# Redesigning a two-helix minibinder against a yippee-like protein, one variant at a time

The target is a protein yippee-like from Phaffomycetaceae, and the binder is a 79-residue minibinder.

Target sequence: MGLYYQKQLDNKNNTRTIYRCADCHSHIFTSAHVQSDNFNGKHGPGFLVSRVVNVKPGKFEAREMLTGMYEVCDIHCQQCDLYLGWKYLHADRYEEKYKEHSYVMELRDLDHDDKDKKMTRHSNVLNVWY

Starting binder, the first reference: QTLAELLAEIEGYNRRIREIERQEDAAEAAGTPEGEAEIVRLDAEMNELNRQNRPVMDRFFALRDEETARRRRQRRQQQ

In silico complex, binder last:
């Protein structure tokens, strides 16, 4: 039971996977929001995700990654403050600007209710650039 | 199809996704049953955009990886 209003994500047709905070189980995003499963976070595989709920941003910072310089903010669970990933605010390189306003959500910090075959492919993400 | 063309398609999808995000924010701020219903419709639209964009993103990464591998082979051969 959280201290904040929590949005509930829809999966009435059981066609989606709902990803939740690993610690408090707040809904964070669904498989419908996943743009790519070929990303890496700080602590392992991650998804590039277009929309998340029940999160709060951390401080804005510059971050050097394998693909160049970015401006990002870390993303935490609004309910329990668990680190979940980061949001891309700005990408310096033109070829990386498609990431702007999307999130890298780290699979280590998430639970889900259903197995999604797209999710099992994250083991092949060793060539992914973040 | 070139890397630049694939990027342009991806950016087109991203612009539409960002517009949907703005609409979802507005619908959420309304705090009404009508706003909640609108969020469900907008989420379905976002899902369809992501579905359409996914093969474009996959092709972009594959082509970029091929180009990177080709450049690495050429550098080793020239050294």
């Amino acid at each position: 039971m959280g201290l904040y209003y929590q949005k509930q994500l829809d999966n009435k047709n059981n066609t989606r996977t709902i990803y939740r905070c690993a610690d408090c189980h707040s809904h964070i995003f669904t498989s419908a929001h996943v743009q790519s499963d070929n990303f890496n976070g700080k602590h392992g595989p991650g998804f590039l995700v277009s929309r998340v709920v029940n999160v709060k941003p951390g401080k804005f910072e510059a971050r050097e990654m394998l693909t160049g310089m970015y401006e990002v903010c870390d993303i935490h669970c609004q309910q329990c403050d668990l680190y979940l990933g980061w949001k891309y605010l700005h990408a310096d390189r033109y070829e990386e600007k498609y990431k702007e306003h999307s999130y890298v959500m780290e699979l280590r910090d998430l639970d889900h209710d259903d197995k999604d075959k797209k999710m099992t492919r994250h083991s092949n993400v060793l060539n992914v650039w973040y | 199809q070139t890397l630049a063309e694939l990027l342009a398609e991806i950016e087109g999808y991203n612009r539409r996704i960002r517009e949907i995000e703005r609409q979802e924010d507005a619908a959420e701020a309304a705090g009404t049953p009508e706003g909640e219903a609108e969020i469900v419709r907008l989420d379905a639209e976002m899902n369809e955009l992501n579905r359409q964009n996914r093969p474009v993103m996959d092709r972009f990464f594959a082509l970029r990886d091929e180009e990177t591998a080709r450049r690495r082979r050429q550098r080793r051969q020239q050294q």

Every structure and every binding outcome below is a computed estimate, and only experiments could confirm it.

## N14W + M46A + F61Y

N14W + M46A + F61Y vs. the reference, in predicted binding: advantage to the reference. The starting design stays in place.

N14 sits in the binder's first helix, M46 and F61 in its second. N14W swaps a small polar side chain for a large aromatic one, M46A cuts a flexible nonpolar chain down to a methyl group, and F61Y adds a hydroxyl to an aromatic ring. Neither the reference nor the variant has a predicted binding arrangement reliable enough to read contacts from, so the loss can't be traced to any one of the three.

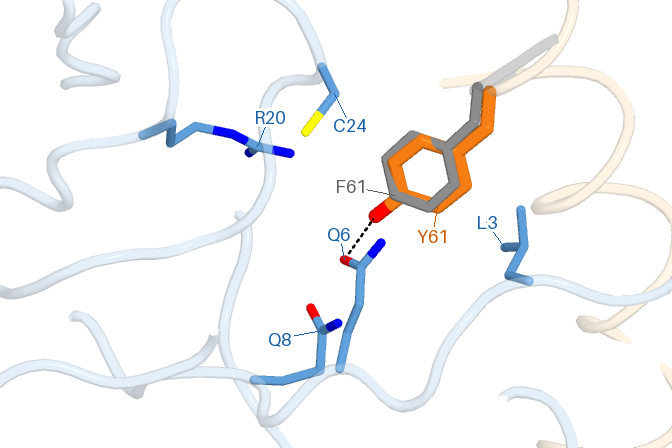
Close-up of F61Y, with the old binder laid onto the new pose: old side chain gray, new one orange, and target residues L3, Q6, Q8, R20 and C24 blue. Throughout, dashed lines are the polar contacts of just the one model drawn; the text counts only contacts that most of the models share.

## L7Q

Carrying L7Q, the binder is predicted to attach less firmly to the target than the reference does. L7 is kept.

This residue is in the first helix. The substitution replaces a purely nonpolar side chain with one of similar length that ends in a polar amide. With no trustworthy placement of the binder before or after, there is no contact to point to, and the cause stays open.

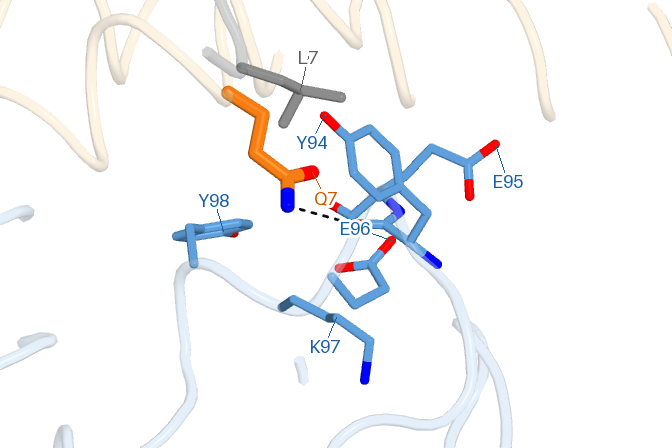
Close-up of L7Q, with target residues Y94, E95, E96, K97 and Y98 drawn.

## R64F

With R64F installed, the design is expected to prove an inferior binder to the reference. R64 stays.

R64 lies towards the end of the second helix. The substitution removes a positive charge and puts a nonpolar aromatic ring in its place. The modelled complex is still too uncertain to show what either side chain does at the target, so this result also goes unexplained.

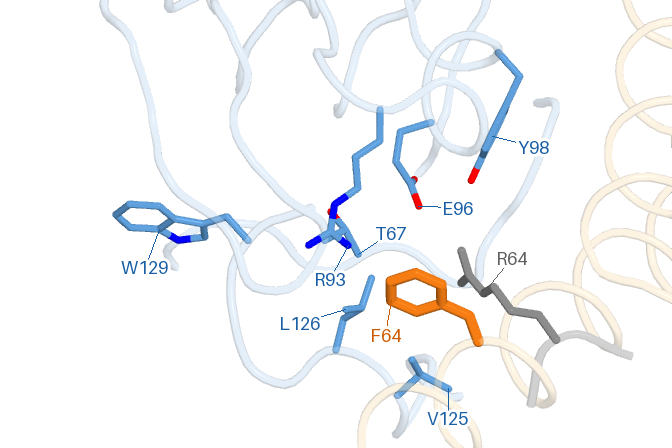
Close-up of R64F, with target residues T67, R93, E96, Y98, V125, L126 and W129 drawn.

## M46L

When M46L is introduced into the reference, predicted binding improves. The variant becomes the new reference, and L46 is carried forward.

Position 46 is in the second helix. Methionine had no dependable contact there, whereas the new leucine rests against the target's H33 in an arrangement that can now be read. Both side chains are nonpolar, so the change is one of shape more than character. A plausible inference is that the branched leucine suits the histidine better.

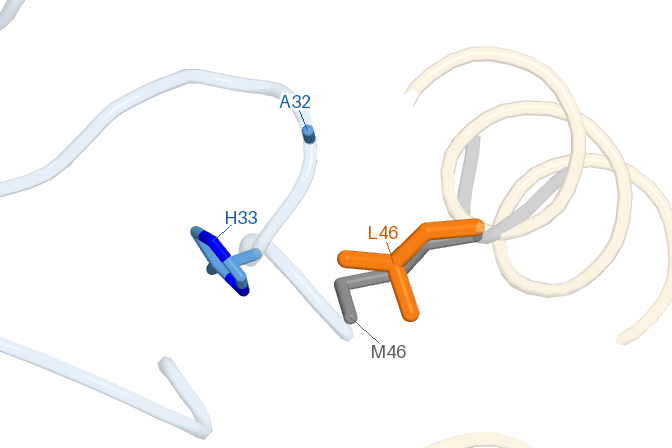
Close-up of M46L, with the old binder laid onto the new pose and target residues A32 and H33 drawn.

## L7K + L46F + D58A

Due to L7K + L46F + D58A, the interaction is predicted to be badly undermined. None of the three is kept.

In the reference, the binder's L7 lies against Y94, E95 and Y98 of the target, and L46 against H33. On the second helix, D58 hydrogen-bonds to the target's N38 but also sits near D37, which carries the same negative charge. In the variant, no contact at these three positions can be placed reliably. L7K may contribute by putting a charge where a nonpolar side chain had been resting on two tyrosines, but the three substitutions can't be separated.

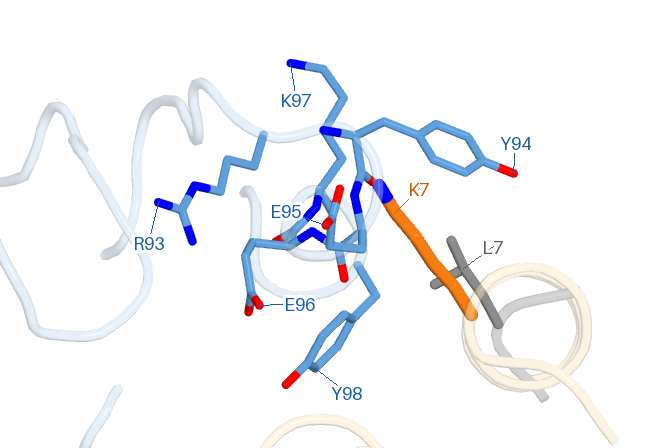
Close-up of L7K, with the variant laid onto the earlier design's pose and target residues R93, Y94, E95, E96, K97 and Y98 drawn.

## E24L + D25E + F60I

E24L + D25E + F60I vs. the reference, in predicted binding: advantage to the reference, which is unchanged.

E24 and D25, neighbours on the first helix, both form salt bridges with the target's R51. F60, on the second helix, lies against E95 and Y98. After the substitutions, none of the three positions holds a lasting contact with the target. Elsewhere, the binder's R64 gains a hydrogen bond to the backbone of E95 but no longer rests on E96, M57 loses Q35, and F61 loses Y98. E24L discards a negative charge that faced an arginine, which probably hurts, though its share of the loss is unknown.

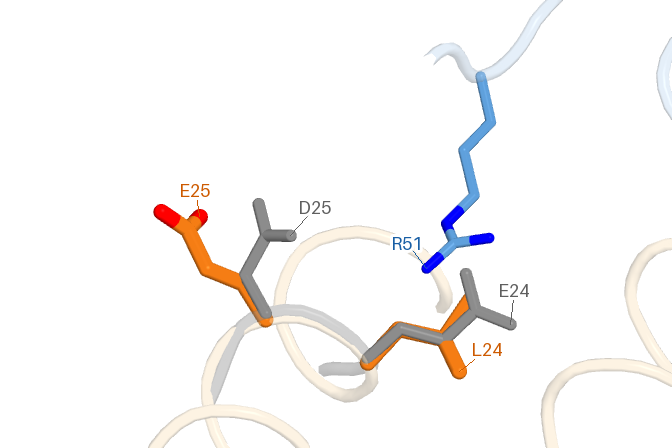
Close-up of E24L and D25E, with the old binder laid onto the new pose and target residue R51 drawn.

## E21P + F61Y + R64N

Carrying E21P + F61Y + R64N, the binder is predicted to attach far less firmly. The reference keeps E21, F61 and R64.

E21, on the first helix, touches H33 and R51 of the target and hydrogen-bonds to S50. F61, on the second, sits against S36, N38, F39 and Y98. R64 pairs its positive charge with E96, hydrogen-bonds to Y98 and touches T67, despite the like-charged K99 nearby. The variant offers no reliable view of replacements for these contacts. Proline generally disrupts the middle of a helix, so E21P is a likely contributor, but the result belongs to all three together.

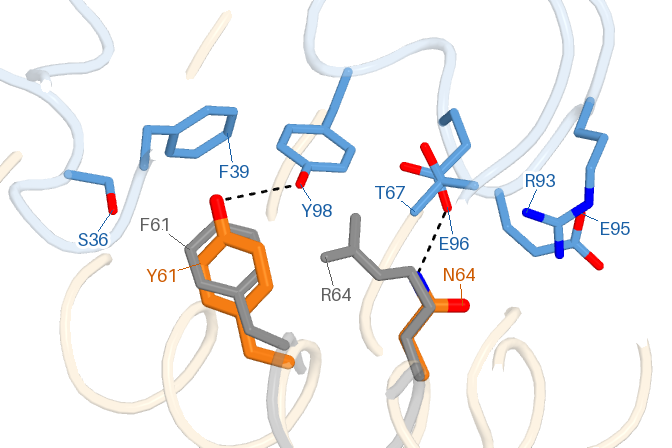
Close-up of F61Y and R64N, with target residues S36, F39, T67, R93, E95, E96 and Y98 drawn.

## I10Y + D58E + F60L

With I10Y + D58E + F60L installed, the design is expected to prove an inferior binder. All three original residues remain.

I10, on the first helix, and F60, on the second, both rest on the target's Y98, with F60 also reaching E95. D58 bonds to N38 while sitting close to the like-charged D37. D58E keeps that negative charge, and F60L gives up an aromatic ring beside a tyrosine. Either could matter, but the variant's interface is too poorly defined to say which does.

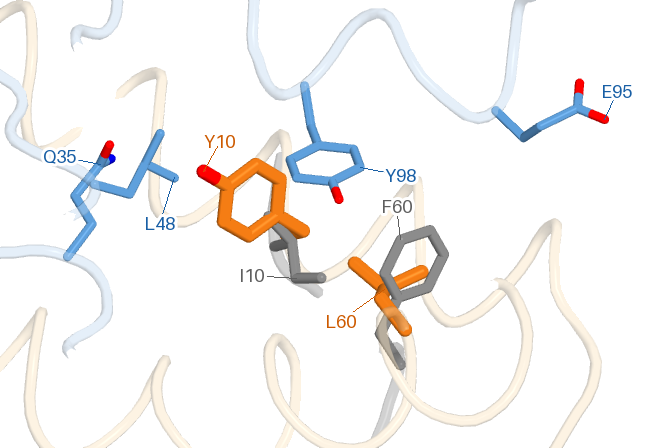
Close-up of I10Y and F60L, with target residues Q35, L48, E95 and Y98 drawn.

## I17Y + E24N + N50H

When I17Y + E24N + N50H is introduced into the reference, predicted binding declines sharply. Nothing is carried forward.

I17, on the first helix, only grazes Q35 and S50 of the target, so it has little to lose. E24 holds a salt bridge with the target's R51, and N50, on the second helix, hydrogen-bonds to the backbone of A32. No dependable contact is seen for the new side chains. Asparagine has no charge to offer R51, which is one likely reason for the drop, though not one this variant isolates.

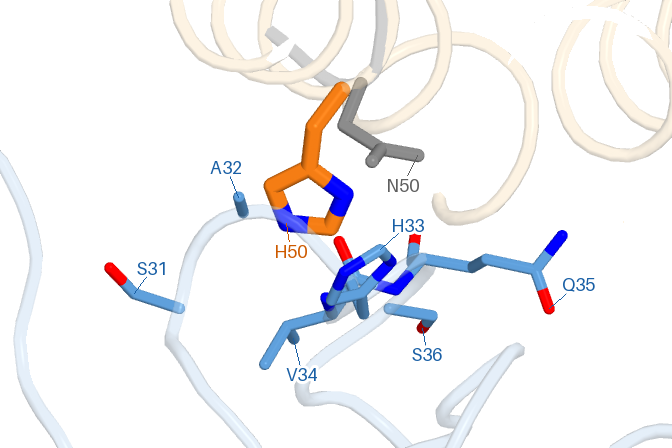
Close-up of N50H, with the variant laid onto the earlier design's pose and target residues S31, A32, H33, V34, Q35 and S36 drawn.

## L7Q on the current reference

Due to L7Q, now tried beside L46, the interaction is predicted to be undermined. L7 stays.

This time the starting contacts are visible: the binder's L7 lies against Y94, E95 and Y98 of the target. Once glutamine replaces it, they can no longer be placed with any confidence. The substitution is made alone, so the loss belongs to position 7. The likely reason is that a polar amide is a poorer partner for the tyrosines than a nonpolar side chain.

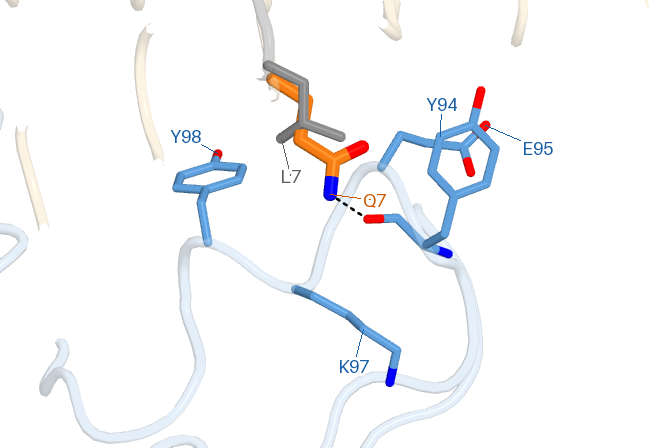
Close-up of L7Q, with target residues Y94, E95, K97 and Y98 drawn.

## N50Y

N50Y vs. the reference, in predicted binding: advantage to the reference. N50 is retained.

The binder's N50 hydrogen-bonds to the backbone of the target's A32. The tyrosine that replaces it makes no lasting contact with the target. Further along the second helix, R64 stops resting on E96, while D58 is no longer crowded by the like-charged D37, a small relief that doesn't rescue the variant. The simplest inference is that a compact amide fits here and a bulky ring does not.

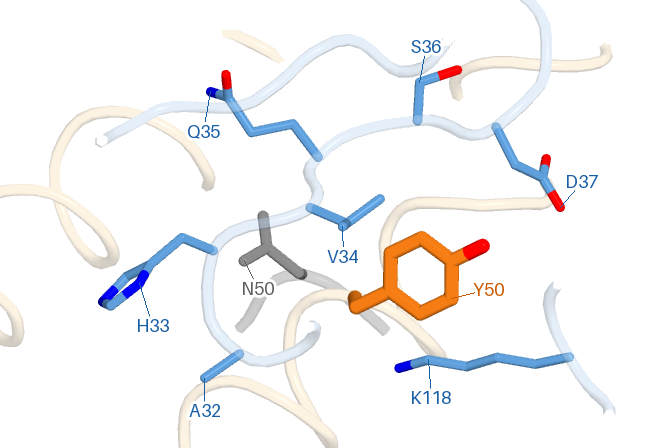
Close-up of N50Y, with target residues A32, H33, V34, Q35, S36, D37 and K118 drawn.

## L7R

Carrying L7R, the binder is predicted to attach far less firmly to the target. Leucine remains at position 7.

The contacts at stake are again Y94, E95 and Y98 of the target, and none can be placed reliably once arginine is in. E95 might seem to invite a positive charge, but any such attraction evidently doesn't compensate in the prediction. The inference from L7Q carries over: this spot favors a nonpolar side chain.

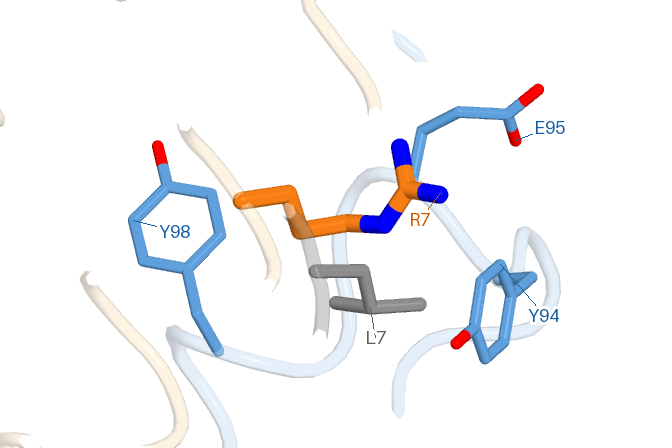
Close-up of L7R, with target residues Y94, E95 and Y98 drawn.

## E24V + D25E + F61Y

With E24V + D25E + F61Y installed, the design is expected to prove a far inferior binder. The reference is unchanged.

E24 and D25 both form salt bridges with the target's R51, and F61 rests against S36, N38, F39 and Y98. None of this can be made out reliably in the variant. D25E keeps its charge, whereas E24V removes one that faced an arginine, so E24V is a reasonable suspect. F61Y changes at the same time, and its part remains unknown.

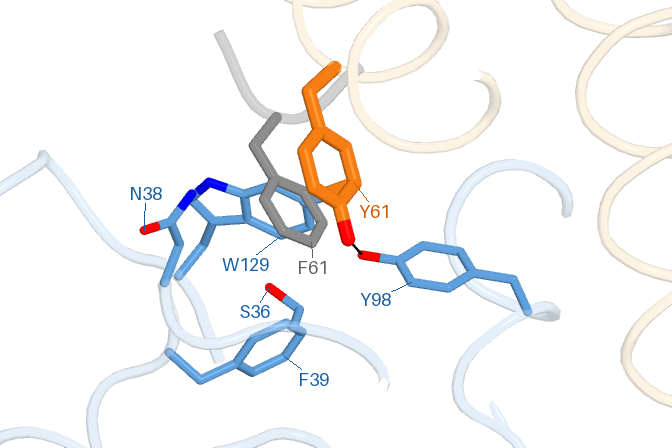
Close-up of F61Y, with target residues S36, N38, F39, Y98 and W129 drawn.

## F61K

When F61K is introduced into the reference, predicted binding improves. K61 is carried forward in the new reference.

On the second helix, F61 lies against S36, N38, F39 and Y98 of the target. Lysine touches fewer residues: it keeps F39 and adds hydrogen bonds to both the side chain and the backbone of N38. Elsewhere, E24 gains a hydrogen bond to H33 and D43 settles against A32, while R54 loses its bond to the backbone of V34. Lysine probably works because its long chain can lie along F39 while its charged end serves the polar N38.

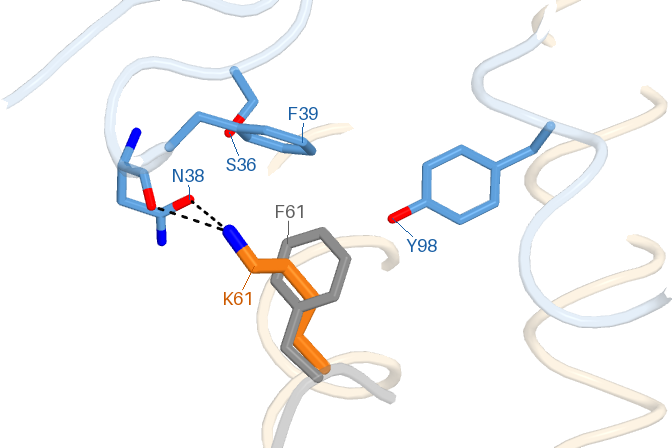
Close-up of F61K, with target residues S36, N38, F39 and Y98 drawn.

## I39H + L46Y + M57Y

Due to I39H + L46Y + M57Y, the interaction is predicted to be severely undermined. None of the three is adopted.

All sit on the second helix. I39 has no lasting contact with the target to begin with. L46 rests on H33, and M57 on S36 and Y98. In the variant, the replacements can't be placed with confidence. Tyrosine is larger and more polar than either leucine or methionine, which may suit these two spots poorly, but the trio can't be untangled.

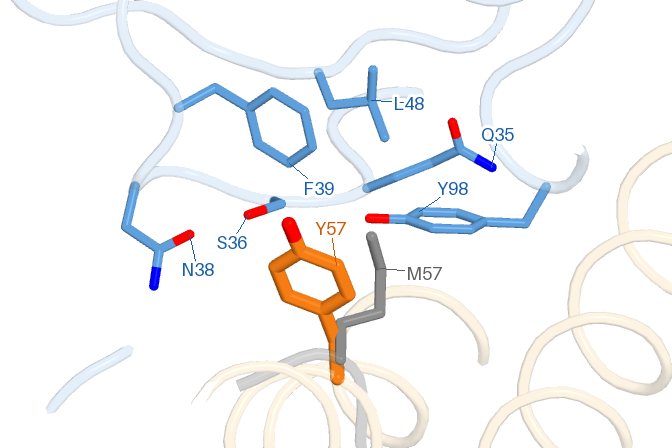
Close-up of M57Y, with the variant laid onto the earlier design's pose and target residues Q35, S36, N38, F39, L48 and Y98 drawn.

## E21I

E21I vs. the reference, in predicted binding: advantage to the reference, so E21 stays for now.

On the first helix, E21 touches H33 and R51 of the target, its side chain hydrogen-bonds to S50, and its backbone hydrogen-bonds to R51. Isoleucine still rests on S50 and R51 but loses H33 and both hydrogen bonds. E28 does pick up a salt bridge with the target's R51. The likely cost is that a nonpolar side chain can't replace the glutamate's polar contacts.

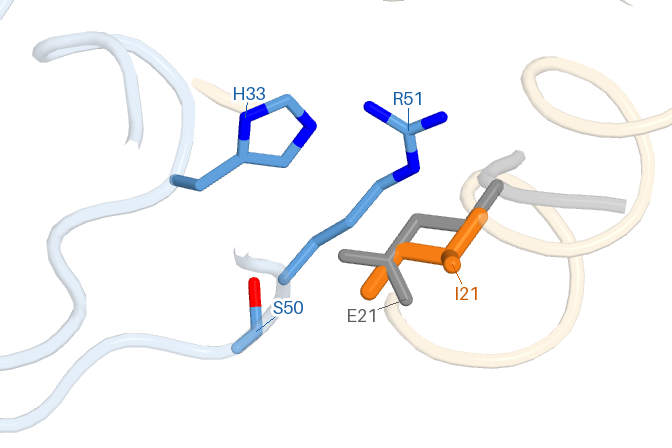
Close-up of E21I, with target residues H33, S50 and R51 drawn.

## E21I + L46T + R54H

Carrying E21I + L46T + R54H, the binder is predicted to attach more firmly. All three substitutions enter the reference.

I21 now lies against H33 as well as S50 and R51 of the target. T46 keeps the contact with H33 that L46 had. On the second helix, R54 merely grazed Q35 and D37, whereas H54 rests on Q35 and hydrogen-bonds to the backbone of V34 and Q35. E28 also reaches K7 and R51, and N47 meets R16, while D43 loses A32 and M57 loses S36. E21I alone was predicted to weaken binding, so the gain depends on its companions. H54's new hydrogen bonds are a plausible part of it, but L46T and R54H are never tested apart.

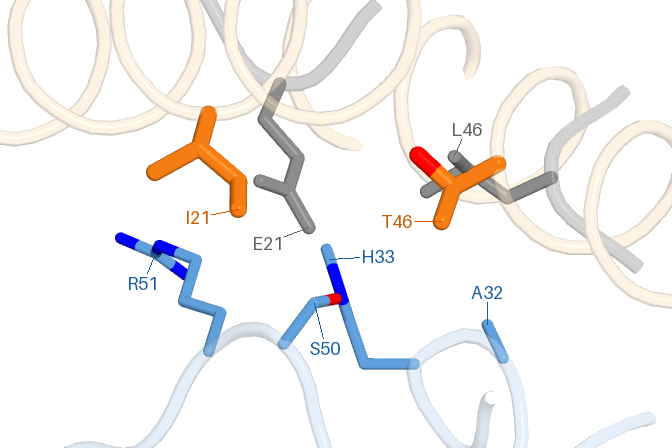
Close-up of E21I and L46T, with target residues A32, H33, S50 and R51 drawn.

## D25E + D58N + K61F

With D25E + D58N + K61F installed, the design is expected to prove a superior binder to the reference. All three are kept, and position 61 returns to phenylalanine.

F61 rests on N38, F39 and Y98 of the target, regaining the tyrosine but giving up lysine's hydrogen bond to N38. N58 now hydrogen-bonds to N38, where D58 had only brushed it. E25 merely skims R51, a step down from D25's salt bridge, and E24 loses its bond to H33. One reading is that N58 takes over the polar contact with N38, leaving F61 free to make nonpolar ones. The separate contributions remain unresolved.

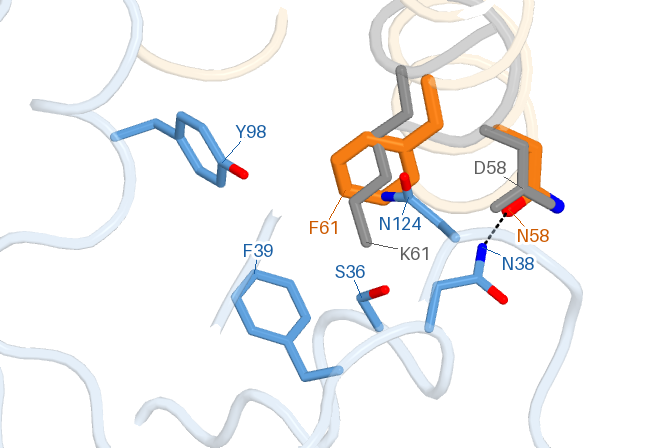
Close-up of K61F and D58N, with target residues S36, N38, F39, Y98 and N124 drawn.

## The best design

This last variant is the best of the series, with predicted binding far stronger than the starting design's. It differs from the start by E21I, D25E, M46T, R54H and D58N.

Final binder: QTLAELLAEIEGYNRRIREIIRQEEAAEAAGTPEGEAEIVRLDAETNELNRQNHPVMNRFFALRDEETARRRRQRRQQQ

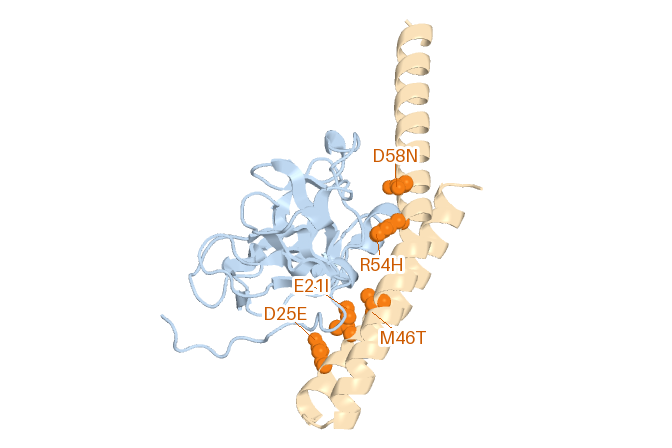
The whole final complex, with the target pale blue, the binder pale orange, and the side chains that differ from the start shown as orange spheres.

## What this target wants from a binder

The predictions favor a nonpolar patch around the target's Y94 and Y98. Binder position 7 is the clearest case: leucine fits, while glutamine and arginine each lose on their own. I10, M57 and F60 also rest on Y98, and every replacement tried there loses, though always alongside other substitutions. At position 61, both phenylalanine and lysine appear in improved designs. Tyrosine appears only in losing combinations, so its own effect is unproven.

Near the target's R51, K7 and R16, the predictions favor acids. E24 pairs with R51, E28 with K7 and R51, and D43 with R16. Each variant that neutralizes E24 loses, but never as a single change. R64 supplies the opposite charge for the target's E96.

Around A32 to N38, modest polar side chains that can hydrogen-bond look best. N50 reaches the backbone of A32, and tyrosine fails there by itself. H54 bonds to the backbone of V34, and N58 bonds to N38. Next to H33, position 46 accepts leucine or threonine, while the larger phenylalanine and tyrosine appear only in losing groups.

Context matters too. I21 weakens predicted binding alone, yet belongs to the best design once T46 and H54 are present. The predictions therefore advise against polar or charged side chains at position 7, a bulky ring at position 50, and, more tentatively, the loss of the acid at position 24.